# Reshaping a nanobody against a WYL domain-containing protein

Let us begin with a phenylalanine. It sat on a strand of our target, a WYL domain-containing protein from Clostridiaceae, and offered its ring to a nanobody amid tyrosines, leucines and charged side chains.

Here is the target: MYPQDYRRPCEVISYYKEGKVYPLKFRFYSVENAAYYVYEVEKIYYVLEEHSNGLTEKTFFVRGKRKRLKERHALYLDPRHKSWWILT

And here is the starting nanobody: QVQLVESGGGVVQPGRSLRLSCAASGFTLGKYSMGWYRQAPGKQRELVAYIFPGDFDTRYADSVKGRFTISRDNSKNTMYLQMNSLKPEDTAVYYCARLPLGLSGSNYWGQGTQVTVSS

The two are predicted to dock like this:
């Protein structure tokens, strides 16, 4: 059972190269702080892929920059809905 | 086939330490998110510690922060939980798990190892 508390929908600006997607910027809404937190992707450490039933799930392990802060985040791309989630 | 085998549990006095091991086979442990969970009698299984791929980051339940350390040794395909300053409330069966990539799928679980902390 997953702690549902660490999964939040997010919005990602990405680019495509040779059929592959790469995140550039992302944001999510903090209910606690009533604000959007906006990050630029500075580094992608890892991409984890799994293929099943003709669909490809991806998680990008990134360093994001927000103002003066650098934070590690995991960005999940759900292939069924073409939606992004923060798992961190 | 994915297998996870825990070891290192035992009976110890409060304040002592134990190190749990989780030997993985059938996959490269360092490429997946992995966790330690525990279940005390009559309680729900709870997350204790969590490690992301490539030593990206680690997370801990508030009840174990500062006392427990999750780590892995990729050369042995093994994950560890160093448990210091053990308390009676840490008594539980401890399970290692491989977490699925995202919103779908289920954990792969080990069989568990008993940790008992009693005076």
């Amino acid at each position: 059972m997953y702690p549902q508390d660490y999964r939040r929908p997010c919005e990602v600006i990405s680019y495509y190269k040779e059929g592959k997607v790469y995140p550039l910027k992302f944001r999510f809404y903090s209910v606690e702080n009533a604000a959007y937190y906006v990050y630029e992707v500075e580094k992608i450490y890892y991409v984890l892929e799994e293929h099943s039933n003709g669909l490809t799930e991806k998680t990008f392990f990134v360093r994001g920059k927000r103002k003066r802060l650098k934070e590690r985040h995991a960005l999940y791309l759900d292939p069924r809905h073409k939606s992004w989630w923060i798992l961190t | 086939q994915v297998q996870l085998v825990e070891s290192g549990g035992g009976v110890v006095q409060p304040g002592r330490s134990l190190r749990l091991s989780c030997a993985a086979s059938g996959f490269t442990l360092g490429k997946y998110s992995m966790g330690w969970y525990r279940q005390a009698p009559g309680k729900q299984r709870e997350l204790v510690a969590y490690i992301f791929p490539g030593d990206f980051d680690t997370r801990y339940a508030d009840s174990v922060k500062g006392r427990f350390t999750i780590s892995r040794d990729n050369s042995k395909n093994t994950m560890y939980l160093q448990m210091n300053s053990l308390k009676p409330e840490d008594t539980a069966v401890y399970y290692c798990a491989r977490l699925p990539l995202g919103l779908s799928g289920s954990n792969y679980w080990g069989q568990g190892t008993q940790v008992t902390v009693s005076s």

Every structure and effect here came from computational prediction, and none was measured. Residues are numbered sequentially along each chain, without an antibody numbering scheme.

That phenylalanine was the target's Phe61, and the binder's CDR2 loop gathered Phe52, Pro53 and Phe56 around it. From CDR3, Leu101 lay against the target's Leu48, Glu50, Glu57 and Thr59, while Leu103 met its Arg7, Tyr76 and Trp85. Each mutant was built on the best design so far and compared with it.

## Leucine in place of Phe56

With leucine in place of Phe56 in CDR2, predicted binding was essentially unchanged. The ring had touched the target's Tyr45, Phe61, Val62, Arg72 and His73. Leucine kept only the Phe61 contact and a backbone hydrogen bond to Arg72, but the binder shifted and brought its Tyr50 against the target's Thr88, perhaps in compensation. The replacement was not kept.

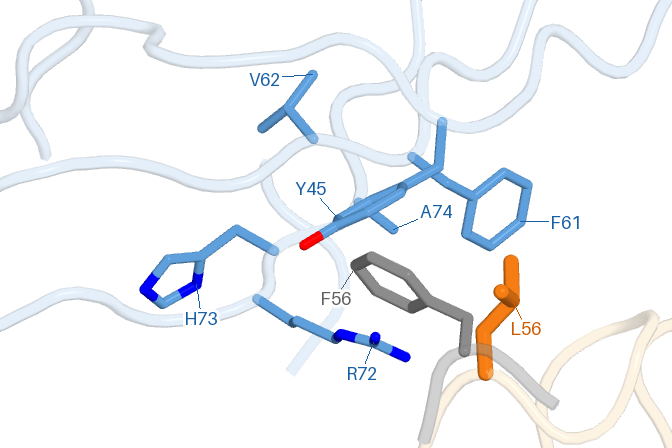
Leucine (new, orange) in place of Phe56 (old, gray), with target residues including Tyr45, Phe61 and Arg72 in blue. These views use one predicted model apiece and draw its polar contacts as dashes; the text goes by what most predictions agree on, which may be fewer bonds.

## Phenylalanine in place of Pro53, valine in place of Pro100, tyrosine in place of Asn107

Phenylalanine in place of Pro53, valine in place of Pro100 and tyrosine in place of Asn107 were together predicted to be deleterious. In CDR2, Pro53 had rested on the target's Tyr46 and Phe61; in CDR3, Pro100 had met the target's Tyr2, which Asn107 only grazed. The mutant could not be placed reliably. Losing prolines may have loosened the loops, but no single replacement could be blamed.

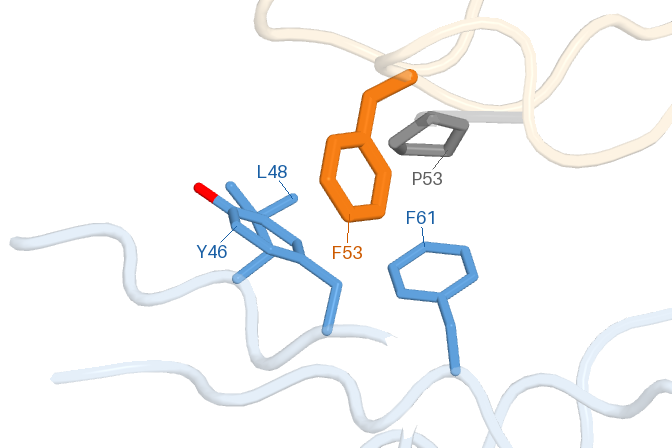
Phenylalanine in place of Pro53, with the target's Tyr46, Leu48 and Phe61.

## Tyrosine in place of Phe56

Tyrosine in place of Phe56 reduced predicted binding. It added only a hydroxyl to the ring that had nestled among the target's Tyr45, Phe61 and Val62, yet no dependable model of the complex emerged. Since leucine had been tolerated, this patch may have had little room for a longer, more polar side chain.

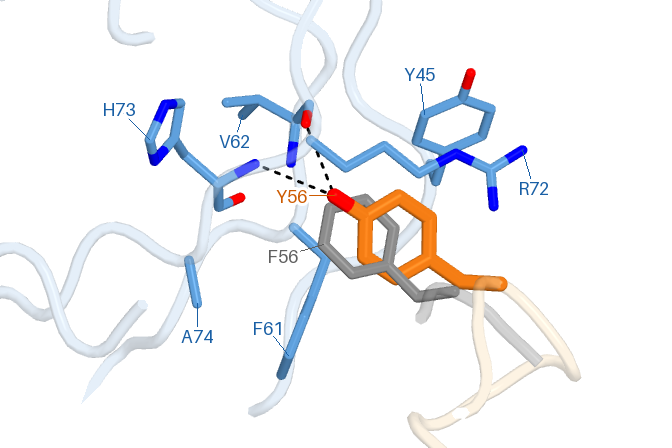
Tyrosine in place of Phe56, with the target's Tyr45, Phe61, Val62 and Arg72.

## Aspartate in place of Ser33

In CDR1, aspartate in place of Ser33 was predicted to destabilize the complex. The serine had made no consistent contact with the target, and the mutant's position was uncertain, so contacts did not explain the loss.

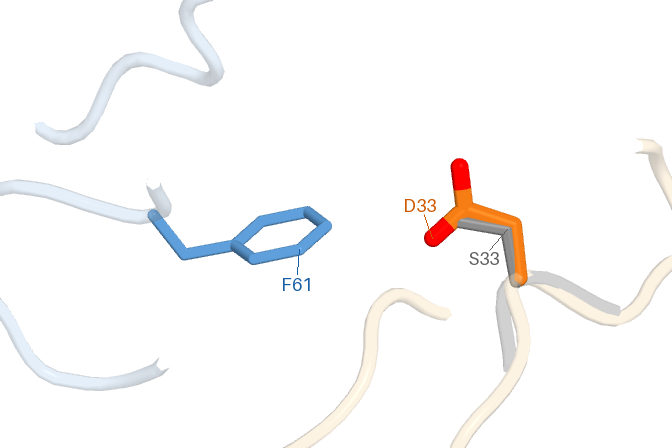
Aspartate in place of Ser33, overlaid on the earlier pose, with the target's Phe61.

## Arginine in place of Phe52, asparagine in place of Pro53, isoleucine in place of Leu99

Combining arginine in place of Phe52, asparagine in place of Pro53 and isoleucine in place of Leu99 was predicted to be about neutral. Arginine gave up the old ring's contact with the target's Phe61 and hydrogen-bonded to the backbone of its Leu87 and Thr88. Asparagine stayed against Phe61 and bonded to the target's Tyr46, while isoleucine, in CDR3, reached the target's Pro3.

The binder shifted, and its Phe56 lost the backbone bond to the target's Arg72. Gains and losses apparently balanced, and the starting nanobody remained the best design so far.

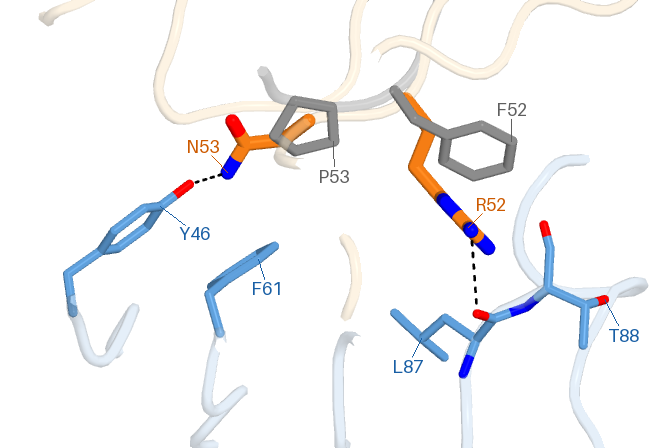
Arginine in place of Phe52 and asparagine in place of Pro53, with the old binder overlaid on the new pose beside the target's Tyr46, Phe61, Leu87 and Thr88.

## Serine in place of Gly30, threonine in place of Leu101, phenylalanine in place of Leu103

Serine in place of Gly30, threonine in place of Leu101 and phenylalanine in place of Leu103 together improved predicted binding. Position 30, in CDR1, made no lasting contact either way. Threonine stayed against the target's Leu48 and Thr59, now with backbone hydrogen bonds to Arg7 and Glu50. Phenylalanine kept leucine's partners on the target, Arg7, Tyr76 and Trp85, and added backbone bonds to Glu57 and Tyr76 as the binder moved.

A flat ring plausibly suited those aromatic neighbours and the arginine's flat, charged tip, although no replacement was tested alone. All three were carried forward.

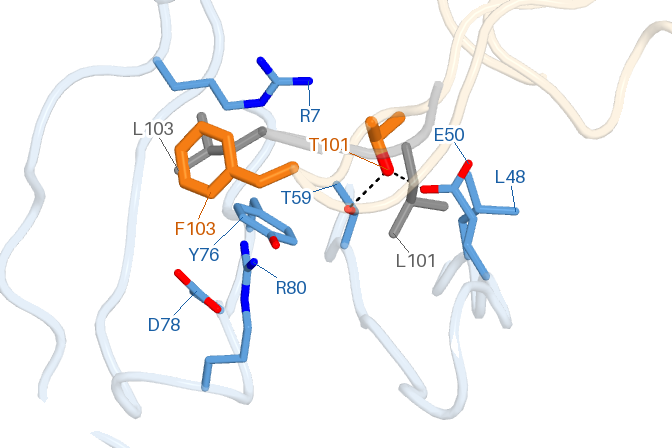
Threonine in place of Leu101 and phenylalanine in place of Leu103, with the target's Arg7, Leu48, Glu50, Thr59 and Tyr76.

## Arginine in place of Phe103

Arginine in place of Phe103 lowered predicted binding. It still lay against the target's Arg7, Tyr76 and Trp85 and even formed a salt bridge with Asp78, but it came close to the target's positive Arg80. The backbone bonds to Glu57 and Tyr76 gave way to one with Arg7, and those from the binder's Thr101 disappeared. Repulsion and a disturbed loop probably outweighed the salt bridge.

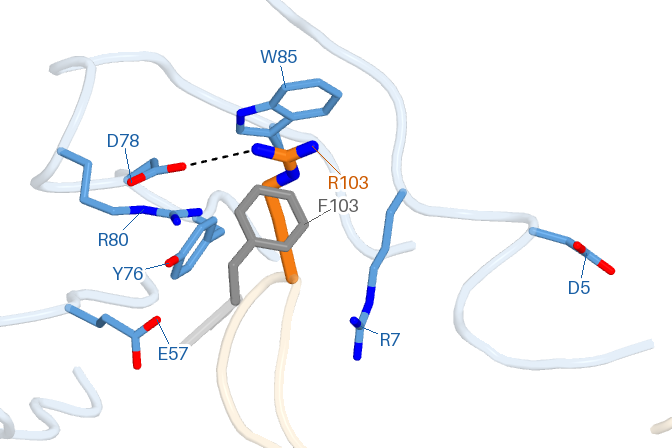
Arginine in place of Phe103, with the target's Arg7, Tyr76, Asp78, Arg80 and Trp85.

## Histidine in place of Phe56

Histidine in place of Phe56 was predicted to be strongly deleterious. Phenylalanine had spanned the patch around the target's Phe61, whereas this mutant found no convincing placement. Taken with leucine and tyrosine, the result suggested that being nonpolar mattered more here than having a ring.

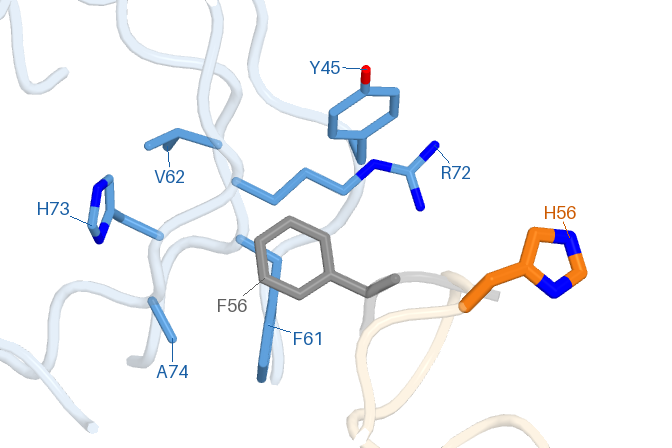
Histidine in place of Phe56, overlaid on the earlier pose, with the target's Tyr45, Phe61, Arg72 and His73.

## Glutamate in place of Asp55

With glutamate in place of Asp55, predicted binding fell sharply. The aspartate had only brushed the target's Arg72, and the new complex was too uncertain to read, so contacts offered no explanation. Because the charge stayed the same, the shorter side chain may have mattered for the shape of CDR2.

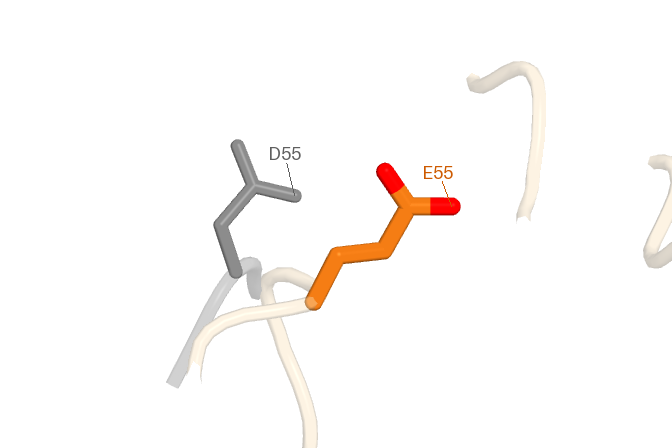
Glutamate in place of Asp55, overlaid on the earlier pose, with no target residue near enough to draw.

## Asparagine in place of Gly54

With asparagine in place of Gly54, predicted binding improved greatly. Glycine had made no steady contact, and asparagine merely skimmed the target's Tyr46. However, the whole binder resettled: its Tyr37 met the target's Pro3, and its Leu47 and Tyr50 met the target's Tyr6, while its Arg45 and Leu47 let go of the target's Tyr2.

The benefit may therefore have been indirect, since asparagine can adopt turn shapes typical of glycine while being less flexible. This mutant became the best design so far.

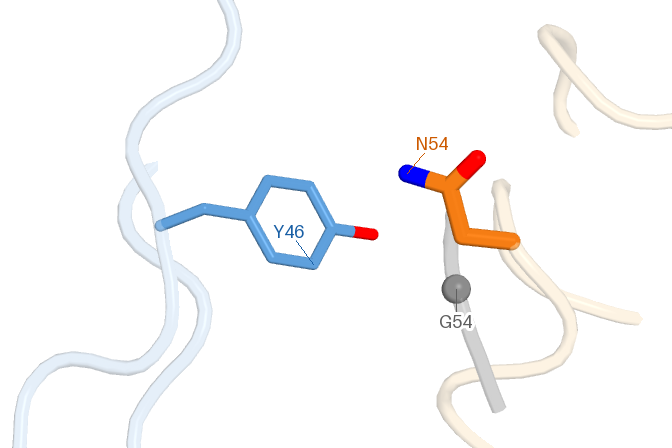
Asparagine in place of Gly54, with the target's Tyr46.

## Asparagine in place of Asp57

Asparagine in place of Asp57 was predicted to destabilize the complex severely. This CDR2 aspartate had leaned on the target's Arg72, which the neutral amide scarcely reached, and the binder's Tyr37 lost the target's Pro3. The two side chains are similar in size, so lost attraction to the arginine was a likely cause.

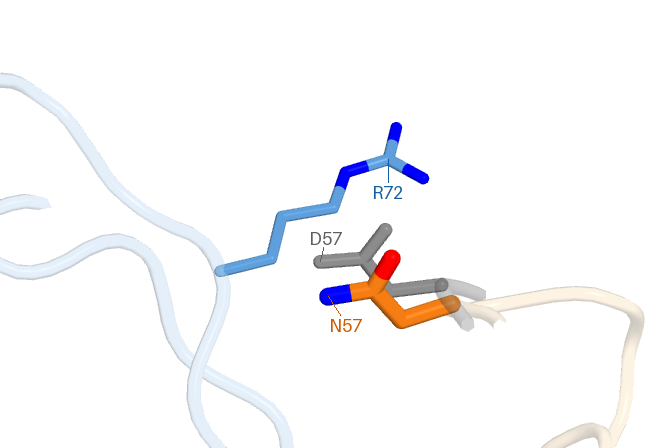
Asparagine in place of Asp57, with the target's Arg72.

## Leucine in place of Phe52, histidine in place of Arg59, tyrosine in place of Phe103

A mutant with leucine in place of Phe52, histidine in place of Arg59 and tyrosine in place of Phe103 had greatly reduced predicted binding. Phe52 had covered the target's Phe61, Ala74 and Leu87, Arg59 had bonded to the backbone of its Arg72, and Phe103 had sat against its Tyr76 and Trp85. With CDR2 and CDR3 both altered and no trustworthy pose, the loss could not be apportioned.

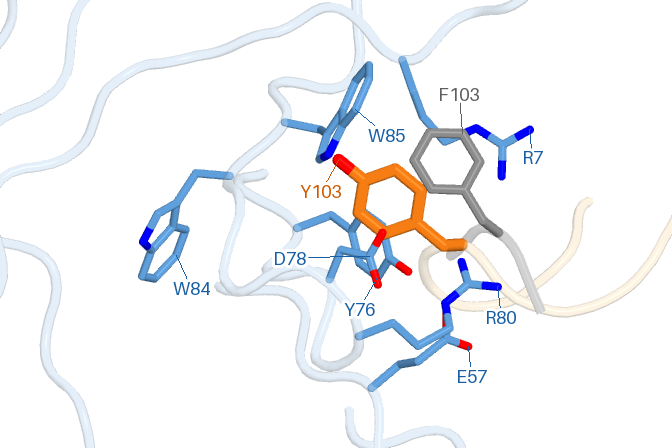
Tyrosine in place of Phe103, overlaid on the earlier pose, with the target's Arg7, Tyr76 and Trp85.

## Isoleucine in place of Leu99

On its own, isoleucine in place of Leu99 was predicted to be highly deleterious. Leucine had by now settled against the target's Tyr6, whereas isoleucine only grazed Tyr2 and Pro3. Despite gains elsewhere, the binder's Tyr37, Tyr50 and Asp57 lost the target's Pro3, Tyr6 and Arg72, respectively.

Recall that this replacement had appeared in a neutral mutant, with different companions and another pose. Branching next to the backbone may have fitted poorly once Tyr6 was engaged.

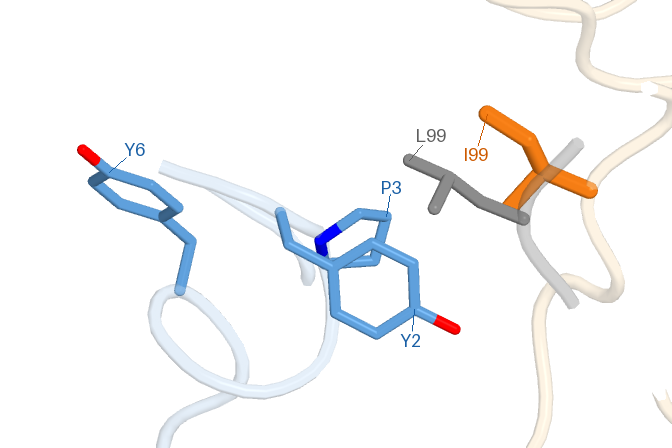
Isoleucine in place of Leu99, with the target's Tyr2, Pro3 and Tyr6.

## Valine in place of Phe56, glycine in place of Asp57, tyrosine in place of Leu99

Valine in place of Phe56, glycine in place of Asp57 and tyrosine in place of Leu99 brought a large drop in predicted binding. The old residues had engaged the target's Phe61 patch, Arg72 and Tyr6, respectively, and the mutant's arrangement was unresolved. Reduced nonpolar surface, lost charge or added bulk could each have contributed.

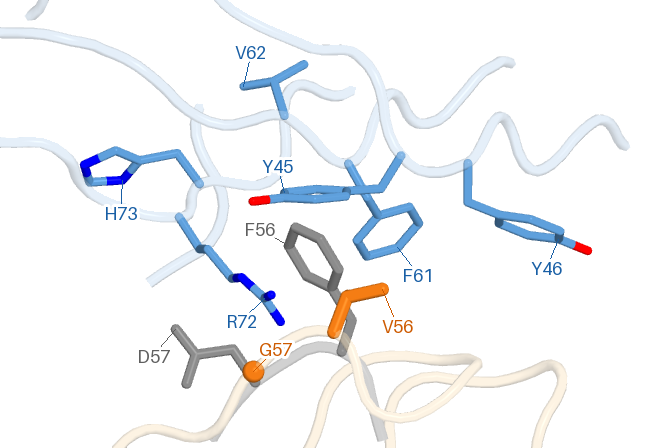
Valine in place of Phe56 and glycine in place of Asp57, with the target's Tyr45, Phe61 and Arg72.

## Arginine in place of Asn107

Arginine in place of Asn107 left predicted binding much as it was. The CDR3 asparagine had lacked a steady partner; arginine reached the target's Tyr2 but also approached its Arg7. Packing and repulsion may have cancelled, and the replacement was not kept.

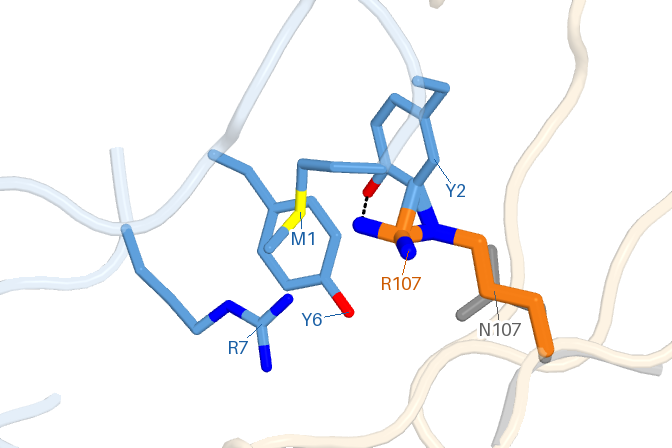
Arginine in place of Asn107, with the target's Met1, Tyr2, Tyr6 and Arg7.

## Threonine in place of Phe52, phenylalanine in place of Leu99, glutamine in place of Pro100

Together, threonine in place of Phe52, phenylalanine in place of Leu99 and glutamine in place of Pro100 were predicted to destabilize the complex greatly. Phe52 had rested on the target's Phe61, while Leu99 and Pro100 had held its Tyr6 through packing and a backbone bond. Either region may have suffered, but the model was too unsure to show which.

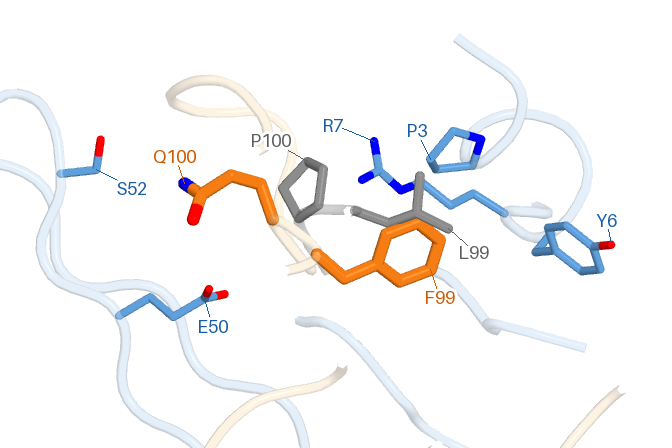
Glutamine in place of Pro100 and phenylalanine in place of Leu99, with the target's Pro3, Tyr6 and Arg7.

## Leucine in place of Thr101

Leucine in place of Thr101, a return to the starting residue, was predicted to be beneficial. Threonine had been hydrogen-bonding to the target's Glu50 and Thr59. Leucine gave up those bonds, stayed against the target's Thr59 and Leu87, and extended to its Leu48 and Phe61. The binder's Pro53 also gained Leu48, and its Phe56 gained the target's Tyr46.

In this pose, covering nonpolar surface was apparently worth more than the hydrogen bonds. The replacement was kept.

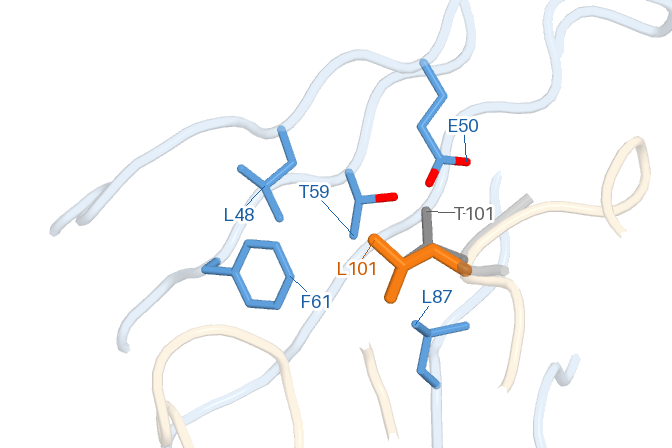
Leucine in place of Thr101, with the target's Leu48, Glu50, Thr59, Phe61 and Leu87.

## What the predictions favored

That last mutant was the best design overall, with predicted binding far better than at the start. It carried serine in place of Gly30, asparagine in place of Gly54 and phenylalanine in place of Leu103, and its interface was modelled with confidence.

Here is its sequence: QVQLVESGGGVVQPGRSLRLSCAASGFTLSKYSMGWYRQAPGKQRELVAYIFPNDFDTRYADSVKGRFTISRDNSKNTMYLQMNSLKPEDTAVYYCARLPLGFSGSNYWGQGTQVTVSS

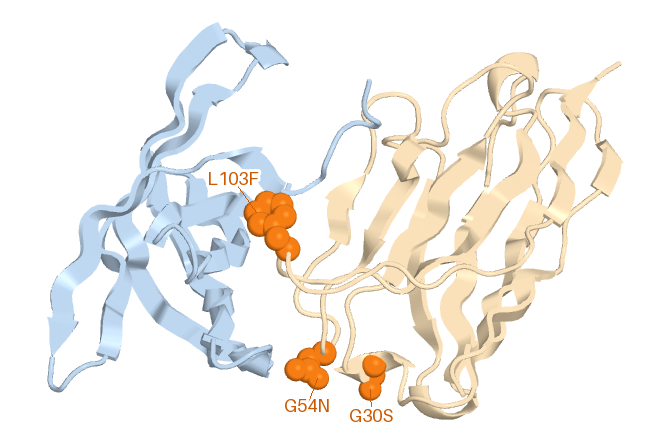
The final complex, with the target pale blue, the binder pale orange and side chains that differ from the start as orange spheres.

So what did this target want? The predictions favored a nonpolar cover over its Phe61, supplied by the binder's Phe52, Pro53, Phe56 and Leu101. They favored leucine at binder position 99 against the target's Tyr6, and a negative charge at 57 beside its Arg72. Phenylalanine at 103 appeared to suit the target's Arg7, Tyr76 and Trp85, with backbone hydrogen bonds securing CDR3. The binder's Asn54 and Asp55 mattered greatly despite little contact, possibly by shaping CDR2.

On the binder, the predictions argued against polar rings at 56, aspartate at 33, a longer acid at 55, a neutral amide at 57, isoleucine at 99 once the target's Tyr6 was engaged, and a positive charge at 103 near the target's Arg80.